A tyrosine on a loop marks one side of the site on this target, a HIT family protein from Hyphomicrobiales. Nearby are a phenylalanine on another loop and a helical stretch of serine, aspartate, arginine and leucine. An 87-residue minibinder meets this surface with its third and fourth helices.

Target sequence: MSQDCIFCRIASKRSRAYIVDESENFICFFPEKPDLYGHTLIASKKHYKDIRDAPPELGSELFKAAQKLFNRYSDRLGATGFNLLSANGKAAEQSIDHLHFHFFPRFSNDGLTTWPQLPPFEPNLNALFRLVNAGENDES

Starting binder: GITPDDILDKFADFFDKYGGNGELAKEFKEKRKKAKTDEEKKALIKEGQQTVVLRIQKLQKEGKSSELIEKMDEEFLKIVDAKNKLN

All structures and binding effects here are inferred by computation, and none has been observed. Each design mutates the template, meaning the best binder so far, and is compared with it.

## Design 1: Val80Leu

Q: Binder Val80, in helix 4, rests against target Arg76. Is Val80Leu expected to keep, gain or lose binding?

A: It is likely to lose a great deal. Leucine still touches Arg76, but binder Gln49 leaves target Gly78, and binder Gln50 loses its hydrogen bond to the side chain of target Ser108. The longer residue may nudge the binder out of position.

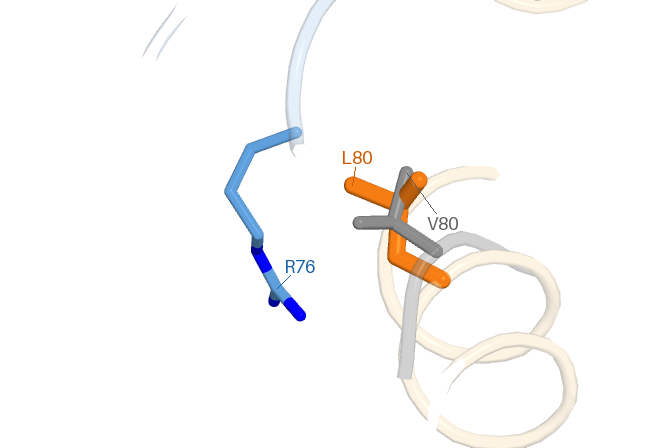
Val80Leu beside target Arg76, with the old side chain gray, the new one orange and target residues blue. Dashes in these pictures mark polar contacts in a single prediction; the discussion ignores those that don't recur across predictions.

## Design 2: Thr51Ile

Q: Binder Thr51, in helix 3, has no lasting contact with the target. How does Thr51Ile affect the thermodynamic favourability of binding?

A: It is predicted to be essentially unaffected. Isoleucine also stays clear of the target, so its extra hydrophobic surface presumably has nothing there to cover.

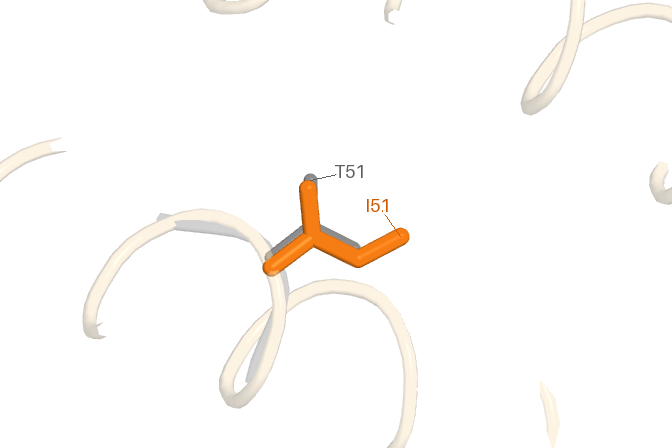
Thr51Ile, with no target residue near enough to draw.

## Design 3: Val53Arg

Q: Binder Val53, in helix 3, nestles against target Tyr37 and Phe107. Does Val53Arg leave the target bound more firmly than the template does?

A: No, far less firmly by prediction, and no reliable complex emerges. A long, charged side chain probably fits poorly where a small hydrophobic one meets aromatic rings.

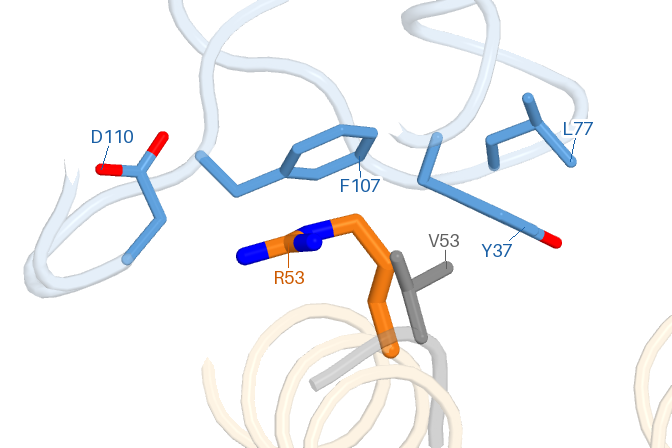
Val53Arg among target Tyr37, Leu77, Phe107 and Asp110.

## Design 4: Gln49Arg and Val80Ile

Q: Binder Gln49, in helix 3, hydrogen bonds to the backbone of target Asp75 and Arg76 and touches Leu77 and Gly78. Binder Val80 meets target Arg76. Is Gln49Arg with Val80Ile bad news for binding?

A: Yes, the prediction is very bad news, and the binder's placement becomes uncertain. Arginine may be too long to reproduce the amide's backbone bonds, though either mutation could be responsible.

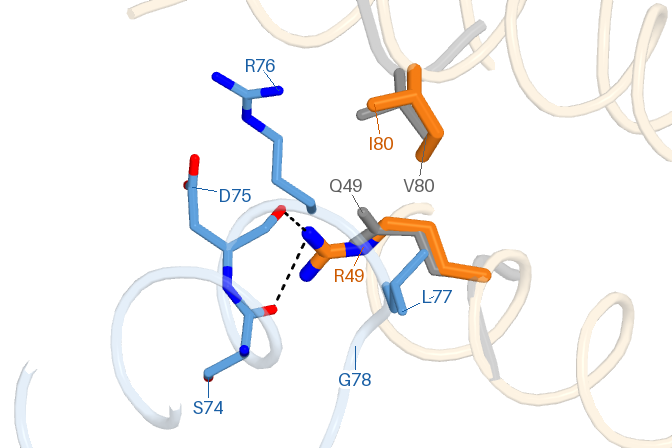
Gln49Arg and Val80Ile by target Ser74, Asp75, Arg76, Leu77 and Gly78.

## Design 5: Val53Ile and Phe76Tyr

Q: Binder Val53 touches target Tyr37 and Phe107, while binder Phe76, in helix 4, lies against target Leu77. Does Val53Ile with Phe76Tyr impair binding?

A: Yes, predicted binding is severely impaired, with no dependable docking. An added methyl group and an added hydroxyl may overfill this hydrophobic patch, but their effects cannot be separated.

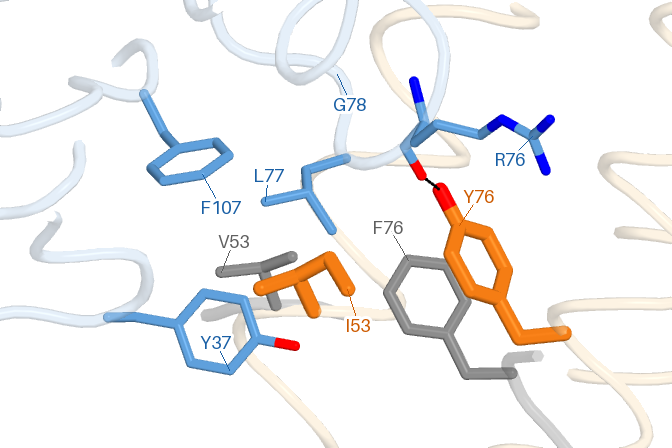
Val53Ile and Phe76Tyr near target Tyr37, Leu77 and Phe107.

## Design 6: Asp81Ile

Q: Binder Asp81, in helix 4, forms a salt bridge with target Arg76. Is Asp81Ile worth pursuing for binding?

A: No, it is predicted to bind worse. Isoleucine makes no lasting target contact, and binder Gln57 loses its hydrogen bond to the backbone of target Tyr37. Removing the charge that pairs with Arg76 is the likeliest cause.

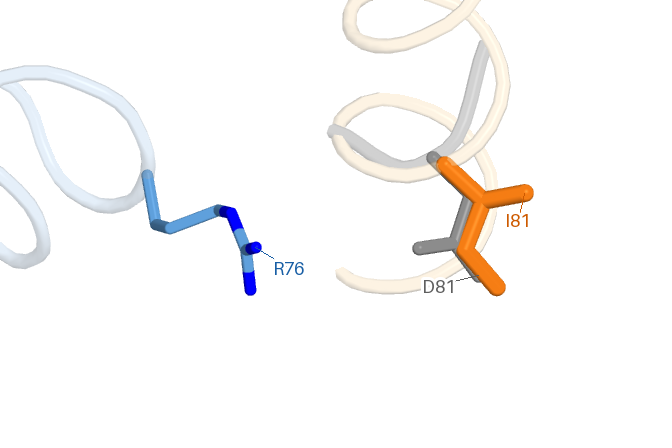
Asp81Ile beside target Arg76.

## Design 7: Leu59Val and Asn84Asp

Q: Binder Leu59, in helix 3, makes no regular target contact, and Asn84, in helix 4, only grazes target Asp75 and Arg76. Should Leu59Val with Asn84Asp keep, gain or lose binding?

A: It is likely to keep it. Val59 stays out of the interface. Asp84 forms a salt bridge with Arg76 but sits near the negative Asp75, so attraction and repulsion may cancel. Binder Gln57 also loses its backbone bond to target Tyr37.

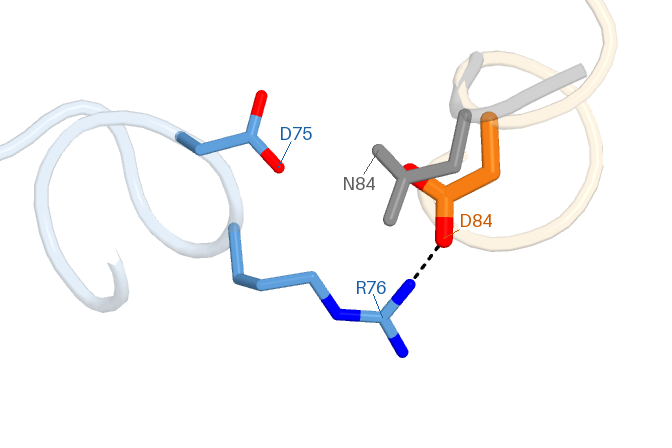
Asn84Asp near target Asp75 and Arg76.

## Design 8: Asp73Lys

Q: Binder Asp73, in helix 4, just brushes target Tyr37. What does Asp73Lys do to the favourability of binding?

A: It goes down sharply in the prediction, which gives no trustworthy arrangement of the chains. So faint a contact does not explain the loss, though reversing the charge may disturb the binder's own helices or their approach to Tyr37.

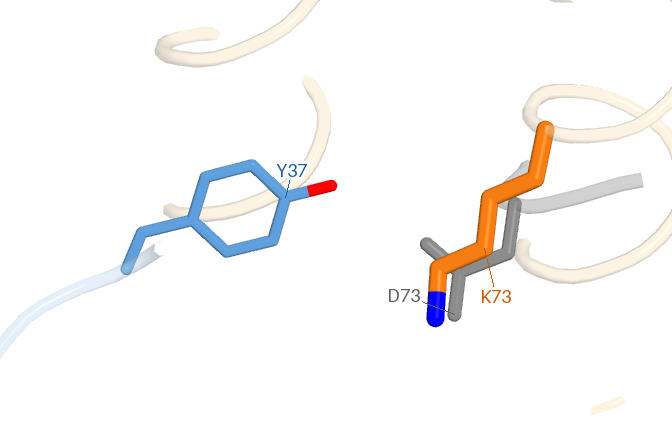
Asp73Lys beside target Tyr37.

## Design 9: Asn21Asp

Q: Binder Asn21 sits in a loop with no sustained target contact. Is the target held more firmly after Asn21Asp?

A: No, it is modelled as held about as firmly. Aspartate makes no contact either, and its charge is probably too remote to matter.

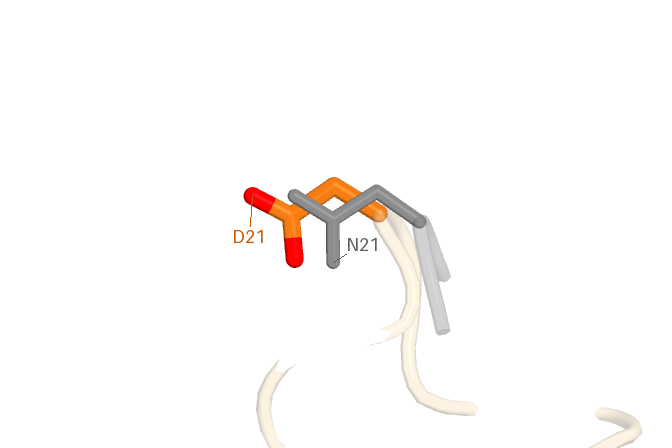
Asn21Asp, with no target residue within drawing range.

## Design 10: Gln49Asp

Q: Binder Gln49 bonds to the backbone of target Asp75 and Arg76, alongside Leu77 and Gly78. May I ask whether Gln49Asp is bad news for binding?

A: Yes, a large loss is predicted, and the binder finds no convincing position. Aspartate is shorter and cannot donate hydrogen bonds to backbone carbonyls. Together with the arginine variant, this suggests a need for glutamine's reach and neutral amide.

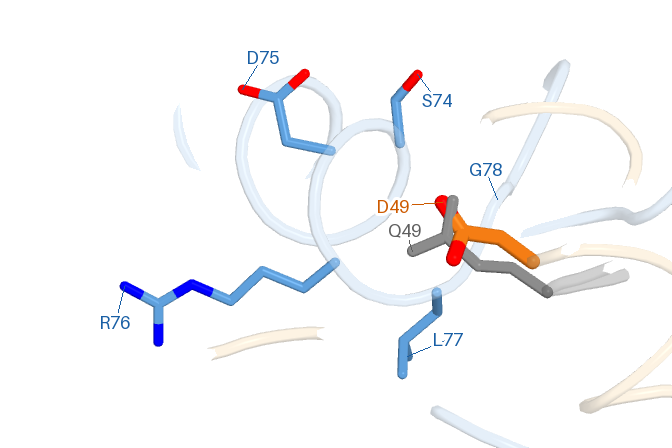
Gln49Asp by target Ser74, Asp75, Arg76, Leu77 and Gly78.

## Design 11: Gln50Ser and Asp73Glu

Q: Binder Gln50, in helix 3, touches target Gly78 and Phe107 and hydrogen bonds to the backbone and side chain of Ser108. Binder Asp73 skims target Tyr37. Does Gln50Ser with Asp73Glu impair binding?

A: No, it improves predicted binding and becomes the template. Ser50 retains only the Phe107 contact, while Glu73 hydrogen bonds to Tyr37. The longer acid plausibly reaches the tyrosine hydroxyl, and serine may ease crowding, but neither mutation is tested alone.

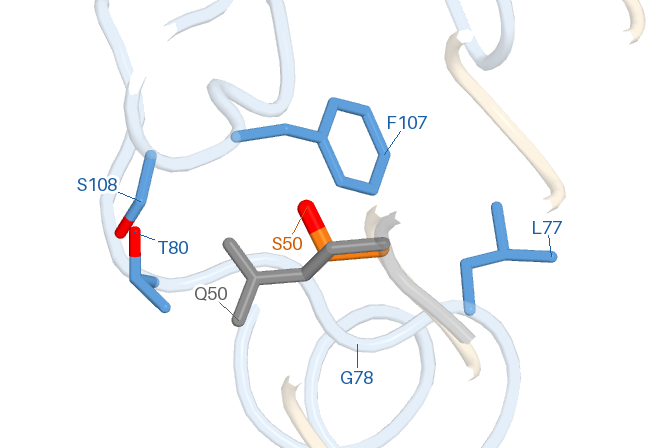
Gln50Ser near target Gly78, Phe107 and Ser108.

## Design 12: Lys46His

Q: Binder Lys46, in helix 3, hydrogen bonds to target Ser74 and lies against Gly78. Is Lys46His worth pursuing?

A: Not for binding, which is predicted to stay about the same. Histidine bonds to both the side chain and backbone of Ser74 and still covers Gly78. It appears to do lysine's job, so the template keeps Lys46.

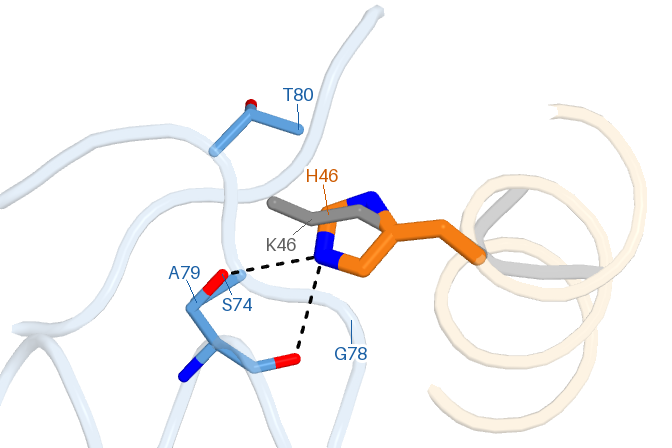
Lys46His near target Ser74, Gly78, Ala79 and Thr80.

## Design 13: Lys46Arg and Val80Ile

Q: Binder Lys46 engages target Ser74 and Gly78, and binder Val80 leans on target Arg76. Is Lys46Arg with Val80Ile expected to keep, gain or lose binding?

A: It is likely to lose binding. Arg46 drops the Ser74 bond and hardly reaches Gly78, while Ile80 still meets Arg76. The missing bond may matter, but so may extra bulk at position 80, as with leucine.

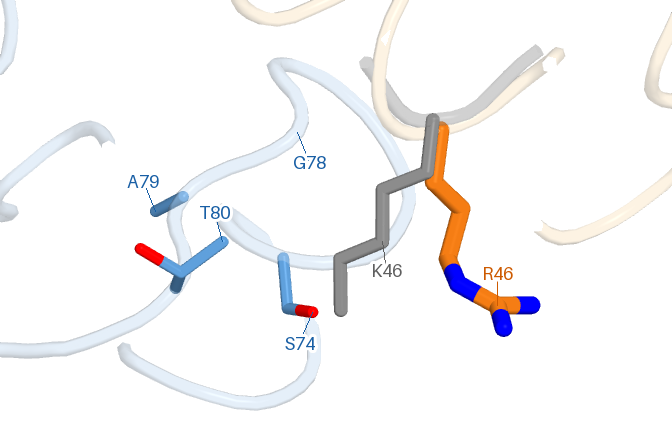
Lys46Arg near target Ser74, Gly78, Ala79 and Thr80.

## Design 14: Val53Ile and Lys83Arg

Q: In this template, binder Val53 touches target Tyr37, Leu77 and Phe107. Binder Lys83, in helix 4, forms a salt bridge with target Asp75 and bonds to its backbone. How does Val53Ile with Lys83Arg affect the favourability of binding?

A: Computed favourability falls steeply. Both new residues keep the old contacts, yet binder Ser50 leaves target Phe107 and binder Gln57 loses its backbone bond to target Tyr37. Either larger side chain might prop the surfaces apart.

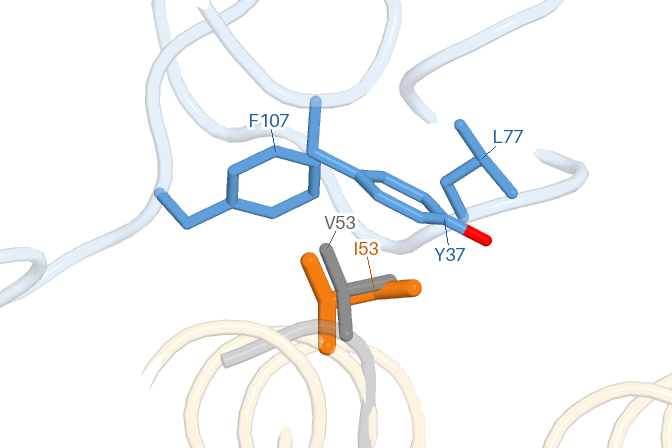
Val53Ile among target Tyr37, Leu77 and Phe107.

## Design 15: Phe76Tyr and Lys83Phe

Q: Binder Phe76 covers target Leu77, and binder Lys83 pairs with target Asp75. I am curious whether Phe76Tyr with Lys83Phe holds the target more firmly than the template does.

A: No, a much looser hold is predicted, with no credible bound geometry. Phenylalanine cannot replace lysine's salt bridge or hydrogen bond, and tyrosine brings a polar group toward a leucine. Both may contribute.

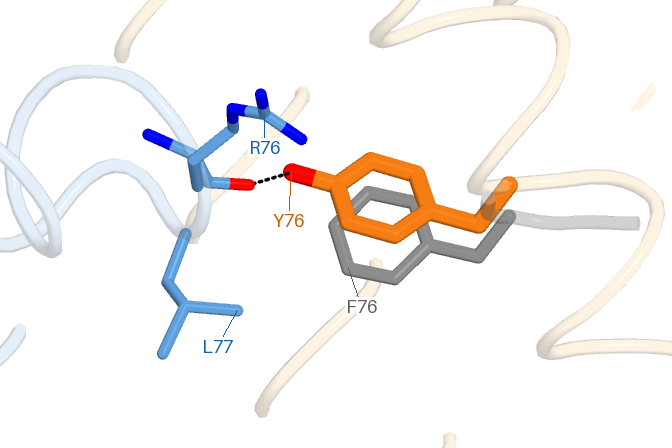
Phe76Tyr near target Arg76 and Leu77.

## Design 16: Gln60Ile

Q: Binder Gln60, in helix 3, makes only glancing contact with target Tyr37. Is Gln60Ile bad news for binding?

A: No, the prediction is good news, and this design becomes the template. Ile60 settles against Tyr37. A branched hydrocarbon probably covers the aromatic ring better than a flexible, polar amide does.

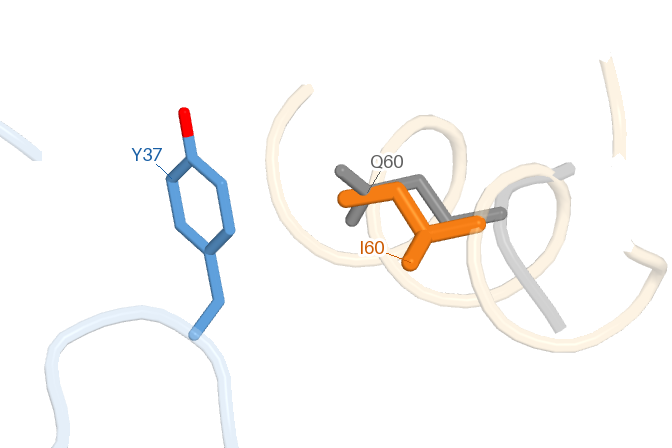
Gln60Ile beside target Tyr37.

## Design 17: Lys46Arg and Lys83Arg

Q: Binder Lys46 contacts target Ser74 and Gly78, while binder Lys83 bonds to target Asp75. Does Lys46Arg with Lys83Arg impair binding?

A: Yes, predicted binding is impaired. Arg46 bonds to Ser74 but leaves Gly78. Arg83 keeps the Asp75 interactions but approaches the positive target Arg76. Binder Gln49 and Ser50 also lose touch with target Gly78 and Phe107, respectively. Bulk or charge repulsion may be responsible, with neither mutation isolated.

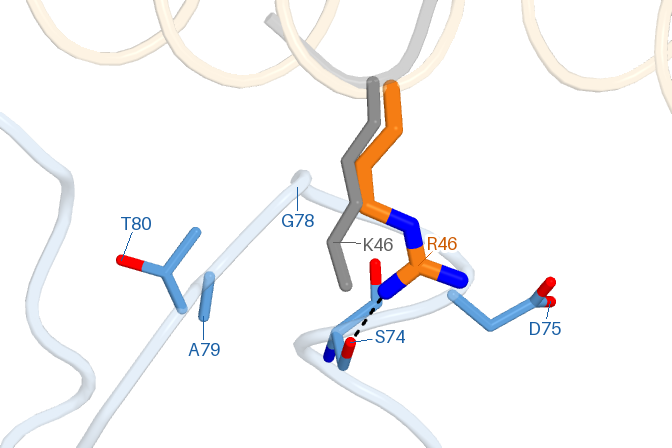
Lys46Arg near target Ser74, Asp75, Gly78, Ala79 and Thr80.

## What the target wants

The best binder is design 16, which carries Gln50Ser, Asp73Glu and Gln60Ile. It is predicted to bind far better than the starting binder, with a confidently modelled interface.

Final binder: GITPDDILDKFADFFDKYGGNGELAKEFKEKRKKAKTDEEKKALIKEGQSTVVLRIQKLIKEGKSSELIEKMEEEFLKIVDAKNKLN

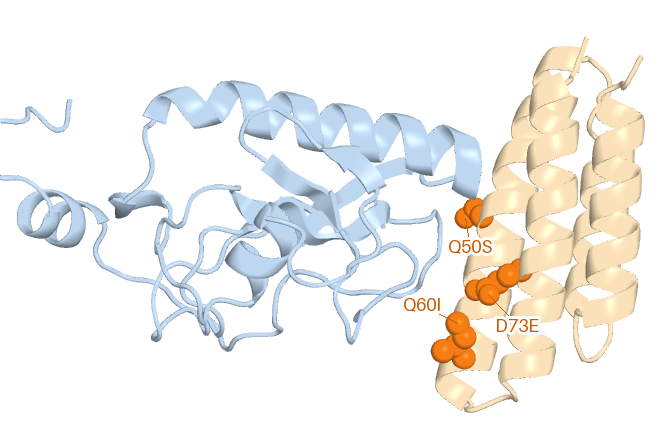
The final complex, with the target pale blue, the binder pale orange and side chains that differ from the start as orange spheres.

The predictions favor surrounding target Tyr37. Binder Val53, Ile56 and Ile60 supply hydrophobic contact, Gln57 bonds to its backbone, and Glu73 offers another hydrogen bond. Target Leu77 and Phe107 also suit nonpolar partners: binder Val53 meets both, Phe76 covers Leu77, and Leu54 touches Phe107. A small serine at binder position 50 fits beside Phe107, though it is assessed only together with Glu73.

Along the target's helical stretch, the predictions favor matched polar groups. Binder Gln49 bonds to the backbone, Lys83 pairs with target Asp75, and Asp81 pairs with target Arg76, which compact binder Val80 also touches. Lysine or histidine at binder position 46 serves target Ser74.

The predictions argue against enlarging binder Val53 or Val80, replacing Gln49 with a charged residue, putting lysine at 73, or removing the acid at 81. Tyrosine at 76, arginine at 46, and arginine or phenylalanine at 83 also warrant caution, although each appears only in paired mutations. The changes tried away from the interface, at binder positions 21 and 51, bring no predicted gain.